Biochemist: Which surface of the target, an IS5-family transposase from Halobacteria, does this antibody Fv cover?

Target: MASLRRLAWMCRNLAKQHVDDPDVPAAPDGADGYAQWTQIALILFRVELEKSLRETEDYLNEMPGVLAVFDLDEAPHYSSFCRWENEYRMRELRRLLRA

Starting design: VH: QVKLVQSGAEVKKPGASVKVSCKASGYTFTSSLLAWVRQAPGQGLEWIGEINPRRGKTNYAQKFQGRATMTADTSTSTVYMELSSLRSEDTAVYYCARVQKGDLSLLVWGQGTTVTVSS VL: DIQMTQSPSSLSASVGDRVTITCQASQDIIKQVNWYQQKPGKAPKLLIYYSDKLQSGVPSRFSGSGSGTDYTFTISSLQPEDIATYYCQQAFDDYDTFGGGTKVEIK

Structure prediction before any mutation:
Amino acid sequence: MASLRRLAWMCRNLAKQHVDDPDVPAAPDGADGYAQWTQIALILFRVELEKSLRETEDYLNEMPGVLAVFDLDEAPHYSSFCRWENEYRMRELRRLLRA
Amino acid sequence: QVKLVQSGAEVKKPGASVKVSCKASGYTFTSSLLAWVRQAPGQGLEWIGEINPRRGKTNYAQKFQGRATMTADTSTSTVYMELSSLRSEDTAVYYCARVQKGDLSLLVWGQGTTVTVSS
Amino acid sequence: DIQMTQSPSSLSASVGDRVTITCQASQDIIKQVNWYQQKPGKAPKLLIYYSDKLQSGVPSRFSGSGSGTDYTFTISSLQPEDIATYYCQQAFDDYDTFGGGTKVEIK
């Protein structure tokens, strides 16, 4: 995919279709908590980019407009990605990218 | 009251540069991207680019890459857009607009700045 | 770049008529379309976002629809104050693109 904003939108749409509560604010408790759709969207974004956890955090912060698609002011710390990717069934999430 | 107030009209000669300002008030300046859109007389809207005032990062349409430069001054809550190597086809009204999170729509617009490029 | 082909470029209609304006994107933009109204000498005004969401304070005679590549903006009953030029905008790509505009006039 040539466009990061296009990828961000696709990941957001796929994540919102996947969860029970797609209308929950992206970060209802600010940087301390993230909605399930936001976590999944960001995981899908990293997986498709094929970047490390730290690289993905840096990439999100450097590209104007991409965070806005995820309804965020700043990227989650890379340790959040690590925690989320251990909690989700990654094979199932990767299938969303093929549908 | 979210408000964007732009600098006044400019008359320039071909080859010169112009720098238009956009002062934001009524919201946290660093919380939103600002976009620049221009409109030549009798023509449609043309997106120039956007700036993240928090990080100073910019994204320009390919047509303006190398000619447009956007900067932000957080101490004055002001964004600047500079366009260099002006030509007559750069004659337009230049707008700044606040980018909405989530849908990236342009809800709040500045009043516009007329830039005229003539010999 | 994603091209937005807006049709028609102009139209004339009577007060009370249903007006339909279309934008076709050069590829699927997943409803990332916004619609603006612009009156002479004024900045554009957001009417519709995310293809079909009505901006707060905008009269309900304005609506939007569409998905994929084909998007439609409708004025259900044209009023004299709706004389303006209307633009679609895709917000899907890294670089935003506006349609060419549709000038709406009263007969």

Structural biologist: Two helical stretches and neighbouring loops. One side presents Arg5, Arg6, Trp9 and Arg12; the other runs from Asn61 past Pro64 and Ala68 to acidic Asp73 and Glu74. All structures and binding outcomes here are computational estimates, not measurements. HC and LC mark the binder's heavy and light chains, each numbered sequentially; unprefixed residues are the target's.

Biochemist: Take tyrosine in place of HC Leu33, which rests on Pro64, and lysine in place of HC Arg55, which hydrogen-bonds to Asn61. Stronger or weaker than the starting design, our incumbent?

Structural biologist: Predicted weaker, with no reliable pose. Tyrosine may crowd the proline, or lysine may miss the hydrogen bond.

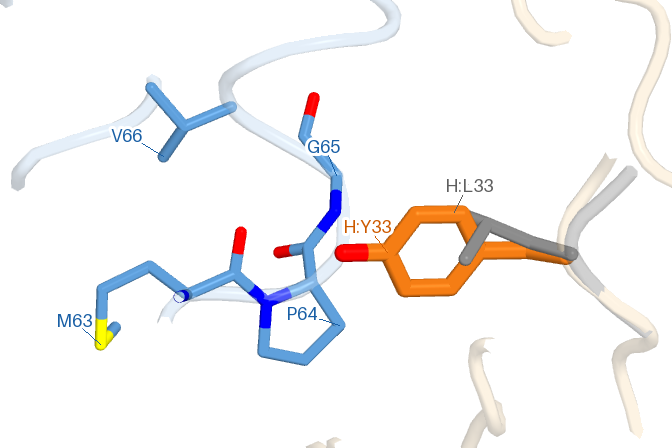
Tyrosine in place of HC Leu33, overlaid on the earlier pose near Pro64, with the old side chain gray, the new orange and target residues blue. These views use one predicted model apiece and draw its polar contacts as dashes; some don't hold up in repeat predictions, and the text doesn't count them.

Biochemist: Is the binder better or worse with lysine in place of HC Arg54, which salt-bridges Glu74, and leucine in place of LC Phe92, which lies against Arg6 and Trp9?

Structural biologist: Worse, by prediction, and its placement is uncertain. Charge and hydrophobicity are preserved, so the flat guanidinium or aromatic ring may matter.

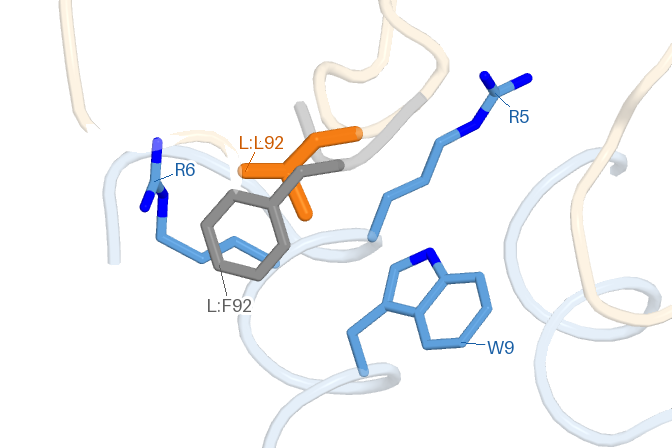
Leucine in place of LC Phe92, near Arg6 and Trp9.

Biochemist: HC Thr58 grazes Pro64, and HC Gly102 hydrogen-bonds through its backbone to Arg12 and Ala68. What do valine and glutamine, respectively, do?

Structural biologist: They erode predicted binding and leave no dependable pose. A backbone held that close may lack room for glutamine.

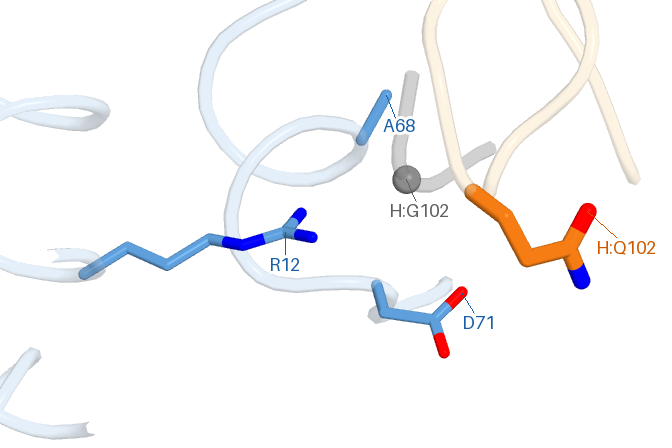
Glutamine in place of HC Gly102, overlaid on the earlier pose near Arg12 and Ala68.

Biochemist: What about tyrosine in place of both HC Leu33, on Pro64, and LC Asp94, which hydrogen-bonds to Ser3 and the Arg5 backbone?

Structural biologist: A weaker binder is expected, with no convincing placement. Losing aspartate's compact hydrogen-bond acceptor could hurt, though HC Tyr33 is again a suspect.

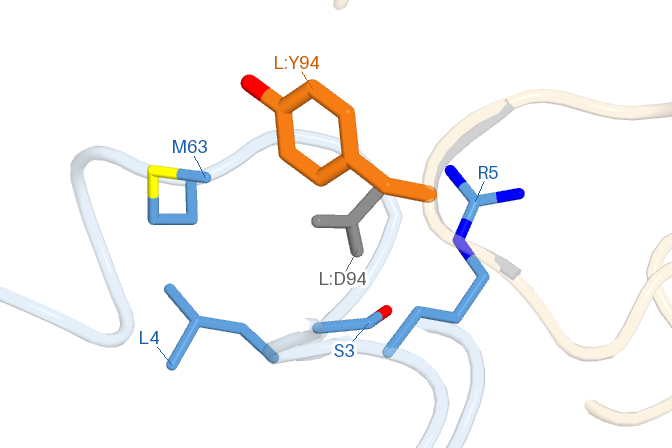
Tyrosine in place of LC Asp94, overlaid on the earlier pose near Ser3 and Arg5.

Biochemist: Consider alanine in place of HC Lys57, which salt-bridges Glu62, and valine in place of LC Ala91, whose backbone hydrogen-bonds to Trp9.

Structural biologist: This is predicted to bind better and becomes the incumbent. HC Ala57 gives up the salt bridge and rests on Pro64, while LC Val91 keeps the backbone bond. Close nonpolar packing may outweigh an exposed ion pair, but either substitution could be responsible.

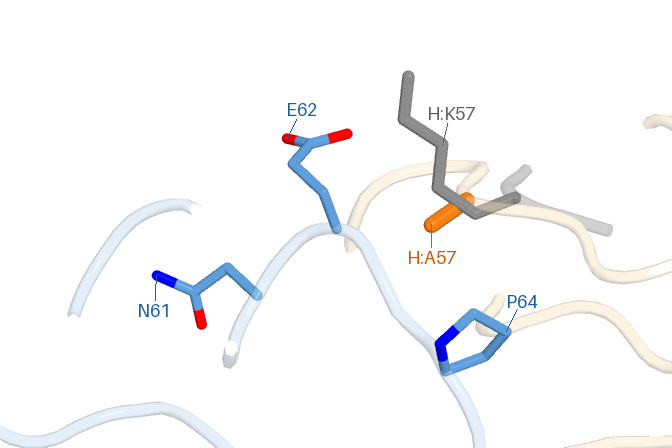
Alanine in place of HC Lys57, near Glu62 and Pro64.

Biochemist: HC Arg54 now only brushes Asp73 and Glu74, and LC Gln32 lies against Trp9. How do tyrosine and arginine, respectively, change binding?

Structural biologist: They sharply erode it in the prediction, and the pose is unresolved. A positive charge leaves the acidic loop and another arrives near Arg12, both plausibly unfavorable.

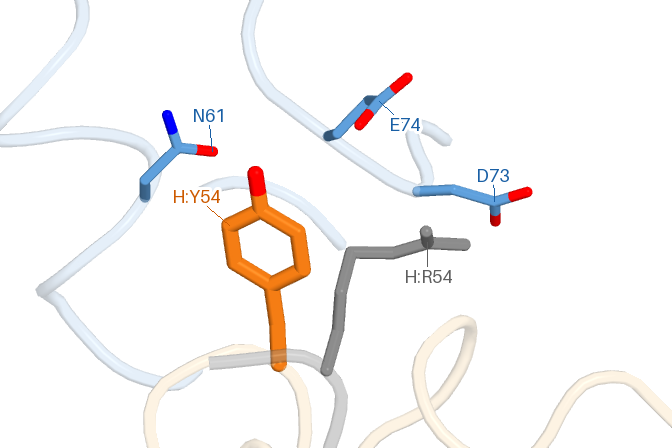
Tyrosine in place of HC Arg54, near Asp73 and Glu74.

Biochemist: Take glutamate in place of HC Leu104, nestled among Arg5, Trp9 and Ala68, and aspartate in place of LC Val91, backbone-bonded to Trp9. Stronger or weaker?

Structural biologist: Predicted much weaker, without a credible pose. Burying carboxylates around the tryptophan probably costs too much desolvation.

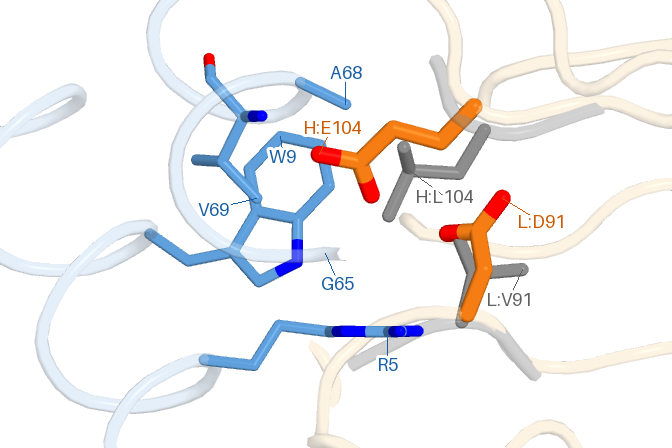
Glutamate in place of HC Leu104 and aspartate in place of LC Val91, overlaid on the earlier pose near Arg5 and Trp9.

Biochemist: And tyrosine in place of HC Ala57, on Pro64, with tryptophan in place of HC Thr58, which skims that proline?

Structural biologist: A far worse binder is expected, with no settled pose. Two adjacent aromatics may overfill the space or distort their loop.

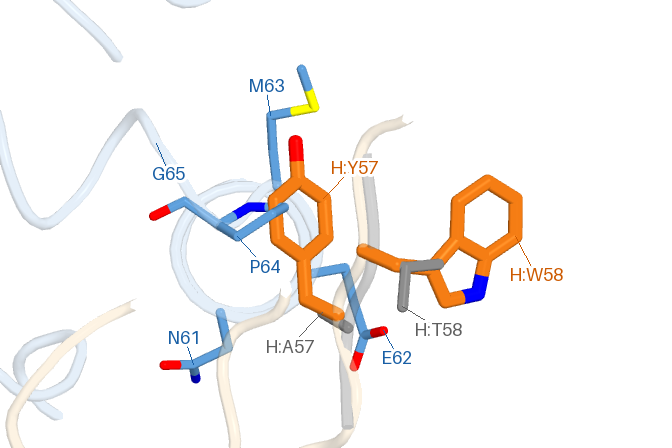
Tyrosine in place of HC Ala57 and tryptophan in place of HC Thr58, overlaid on the earlier pose near Glu62 and Pro64.

Biochemist: What follows from serine in place of HC Gly102, backbone-bonded to Arg12 and Ala68, and asparagine in place of LC Asp93, which bonds to Ser3 and Arg5 and salt-bridges Arg6?

Structural biologist: Predicted binding falls steeply, and no pose is trustworthy. Asparagine cannot form that salt bridge, and even serine may crowd the glycine site.

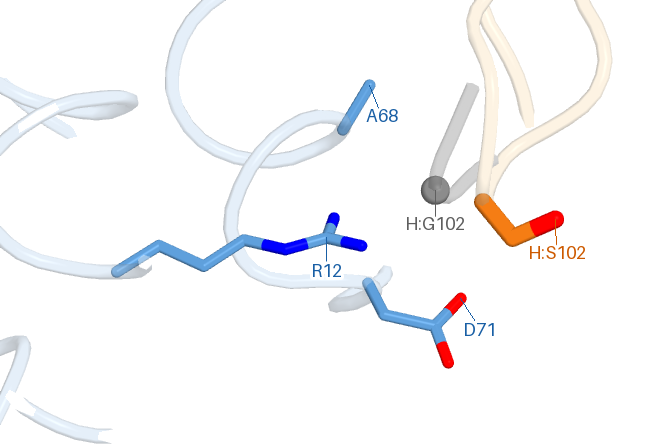
Serine in place of HC Gly102, overlaid on the earlier pose near Arg12 and Ala68.

Biochemist: Suppose alanine goes in place of that same HC Gly102, and arginine in place of LC Phe92, against Arg6 and Trp9.

Structural biologist: Much weaker, as modelled, with uncertain placement. Arginine beside Arg6 invites repulsion. Glycine may also be needed, although it never changes alone.

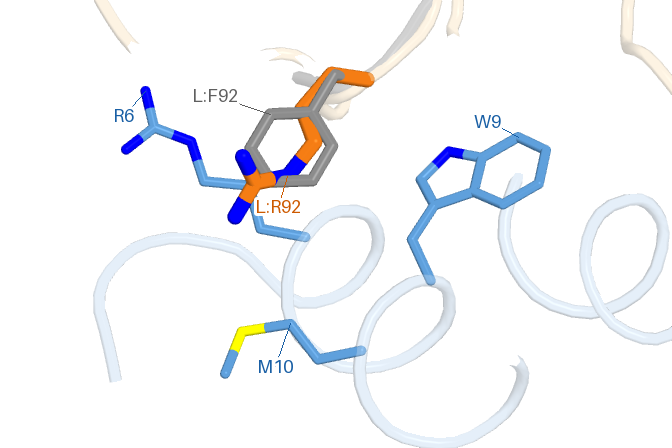
Arginine in place of LC Phe92, overlaid on the earlier pose near Arg6 and Trp9.

Biochemist: Better or worse with isoleucine in place of HC Thr30, which has no lasting contact, and leucine in place of HC Lys101, which touches Asp71 and salt-bridges Asp73?

Structural biologist: Predicted far worse, with no reliable pose. Leucine would leave those aspartates without their positive partner.

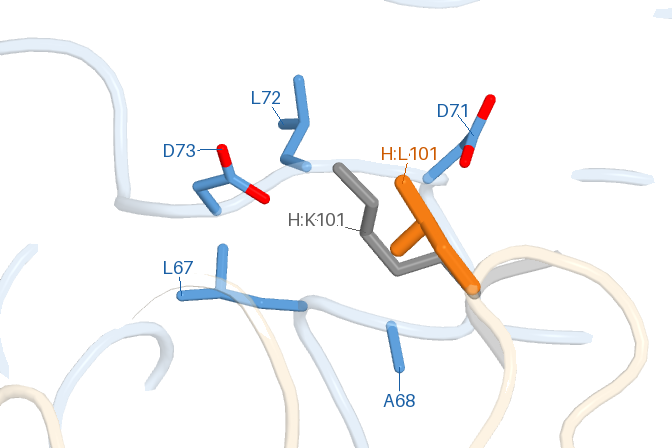
Leucine in place of HC Lys101, overlaid on the earlier pose near Asp71 and Asp73.

Biochemist: HC Leu33 and HC Glu50 both touch Pro64, and the glutamate salt-bridges Arg5. What do glycine and serine, respectively, do?

Structural biologist: They leave predicted binding about as is, so the incumbent stays. HC Gly33 has no persistent contact, HC Ser50 grazes Pro64, and HC Leu104 gains contact with Gly65. That repacking may offset the losses.

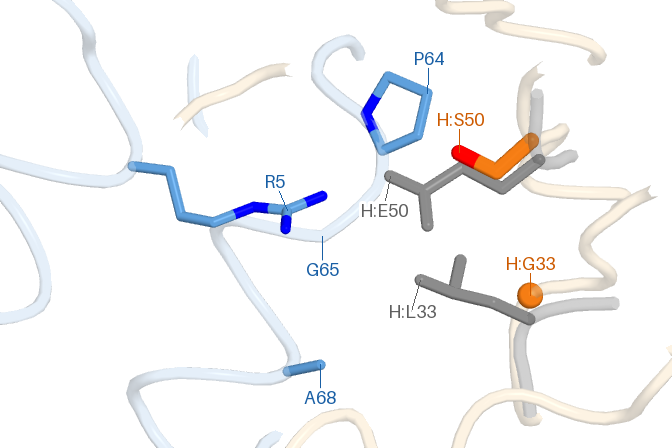
Serine in place of HC Glu50 and glycine in place of HC Leu33, near Arg5, Pro64 and Gly65.

Biochemist: Take tyrosine in place of HC Ser31, which brushes Asp73, and histidine in place of HC Ala57, on Pro64.

Structural biologist: The mutant is predicted much weaker and cannot be placed dependably. Either ring might crowd the target.

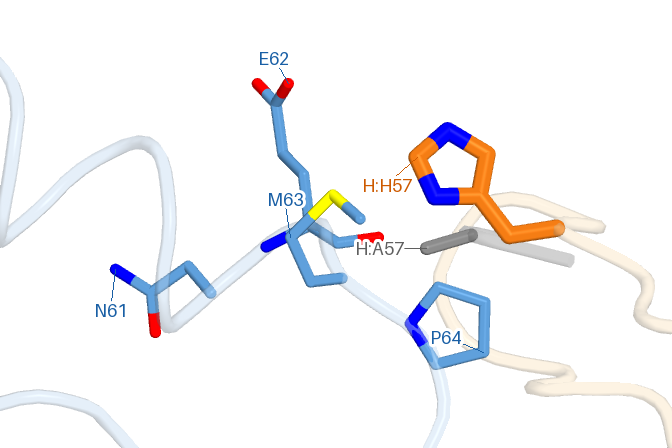
Histidine in place of HC Ala57, near Glu62 and Pro64.

Biochemist: How about valine in place of HC Ala57, on Pro64, with leucine in place of HC Lys101, Asp73's partner?

Structural biologist: Far worse by prediction, with the pose unresolved. Both mutants lacking this lysine fare badly, which implicates its charge without clearing valine.

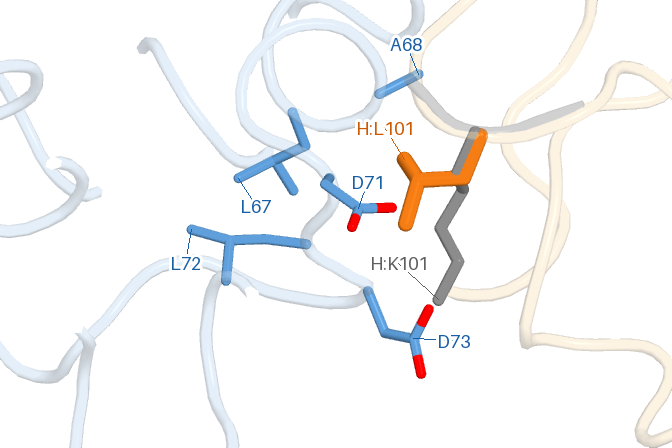
Leucine in place of HC Lys101, overlaid on the earlier pose near Asp71 and Asp73.

Biochemist: What does tyrosine do in place of both HC Leu104, among Arg5, Trp9 and Ala68, and LC Gln27, which hydrogen-bonds to Arg6?

Structural biologist: It erodes predicted binding, leaving no convincing pose. The ring may not fit leucine's niche, or the glutamine's bond may be missed.

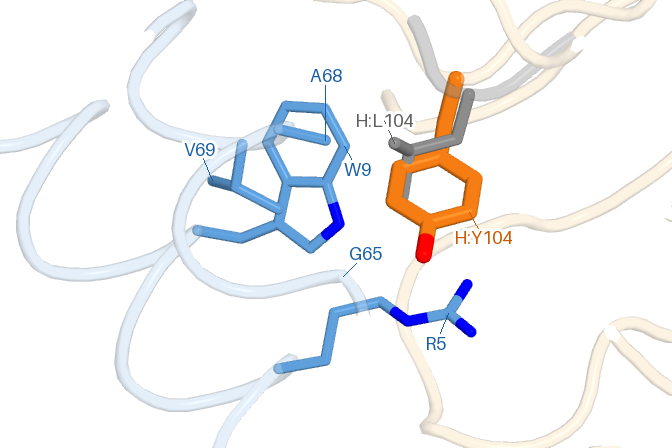
Tyrosine in place of HC Leu104, near Arg5, Trp9 and Ala68.

Biochemist: Stronger or weaker with isoleucine in place of HC Thr30, still without a lasting contact, and methionine in place of HC Asn52, which skims Asn61?

Structural biologist: Predicted much stronger, making it the incumbent. Neither new residue touches the target consistently, and HC Asn59 loses its packing against Pro64, so contacts don't explain the gain. It does suggest that leucine caused the earlier loss when HC Ile30 accompanied HC Leu101.

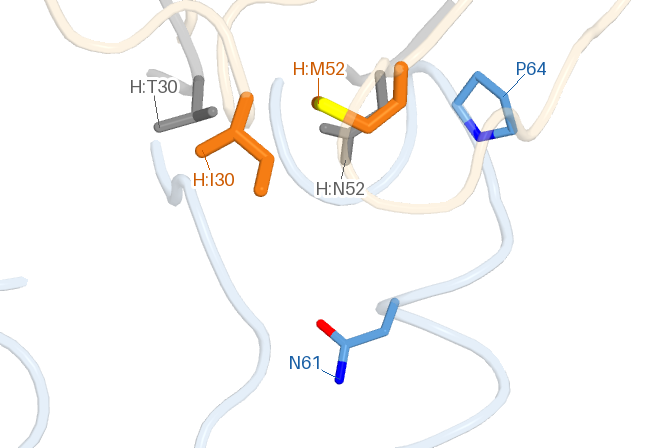
Methionine in place of HC Asn52 and isoleucine in place of HC Thr30, with Asn61 and Pro64.

Biochemist: Consider phenylalanine in place of HC Asn59, which grazes Arg5 and Pro64, and isoleucine in place of HC Leu104, now touching Arg5, Trp9, Ala68 and Val69.

Structural biologist: A far worse binder is expected, without a credible pose. The niche may require leucine's particular shape, or phenylalanine may clash.

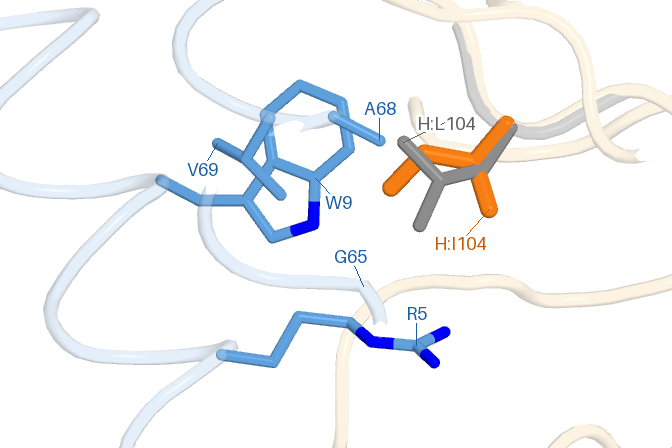
Isoleucine in place of HC Leu104, overlaid on the earlier pose near Trp9, Ala68 and Val69.

Biochemist: How does binding change with leucine in place of both LC Gln32, against Trp9, and LC Tyr50, which brushes Asn13?

Structural biologist: The pair boosts predicted binding and is kept. LC Leu32 still lies against Trp9, LC Leu50 grazes Arg12, and LC Ile30 loses its contact with Trp9. A nonpolar neighbour may suit the indole better, though the substitutions' effects cannot be separated.

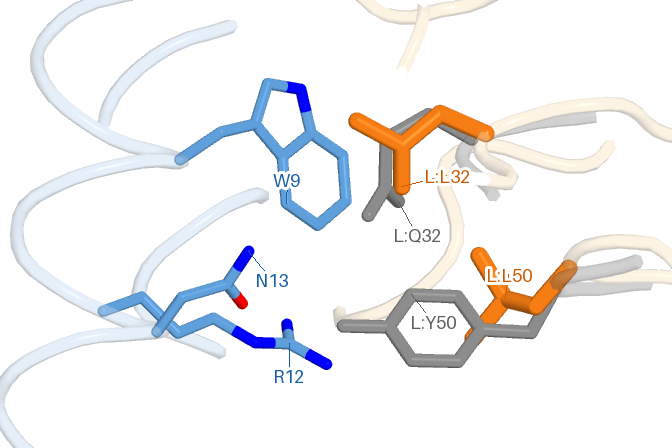
Leucine in place of LC Gln32 and LC Tyr50, near Trp9, Arg12 and Asn13.

Biochemist: Which design is best overall?

Structural biologist: That one, carrying HC Ile30, Met52 and Ala57 with LC Leu32, Leu50 and Val91. It is predicted to bind far better than the start, with moderate confidence in its interface.

Final design: VH: QVKLVQSGAEVKKPGASVKVSCKASGYTFISSLLAWVRQAPGQGLEWIGEIMPRRGATNYAQKFQGRATMTADTSTSTVYMELSSLRSEDTAVYYCARVQKGDLSLLVWGQGTTVTVSS VL: DIQMTQSPSSLSASVGDRVTITCQASQDIIKLVNWYQQKPGKAPKLLIYLSDKLQSGVPSRFSGSGSGTDYTFTISSLQPEDIATYYCQQVFDDYDTFGGGTKVEIK

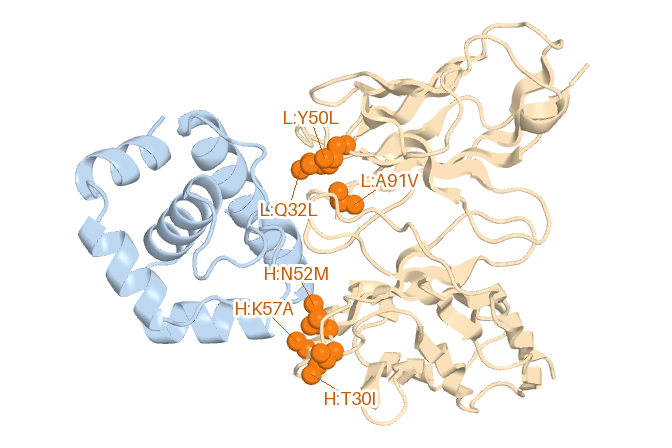
The final complex, with the target pale blue, the binder pale orange and substituted side chains as orange spheres.

Biochemist: So what does this target want?

Structural biologist: The predictions favor nonpolar packing around Trp9, from HC Leu104 and LC Leu32 and Phe92, with glycine at HC 102 bringing backbone close to Arg12 and Ala68. They favor complementary charges on either side: LC Asp93, Asp94 and Asp96 at the Ser3-to-Arg6 stretch, and HC Lys101 and Arg54 at Asp73 and Glu74. Beside Pro64, alanine suits HC 57, while HC Leu33 and Glu50 appear jointly dispensable. HC Ile30 and Met52 are favored together, for unclear reasons.

They disfavor new charges around Trp9, added rings near Pro64, any side chain at HC 102 and losing HC Lys101. Because substitutions come in pairs, each single-position preference remains an inference.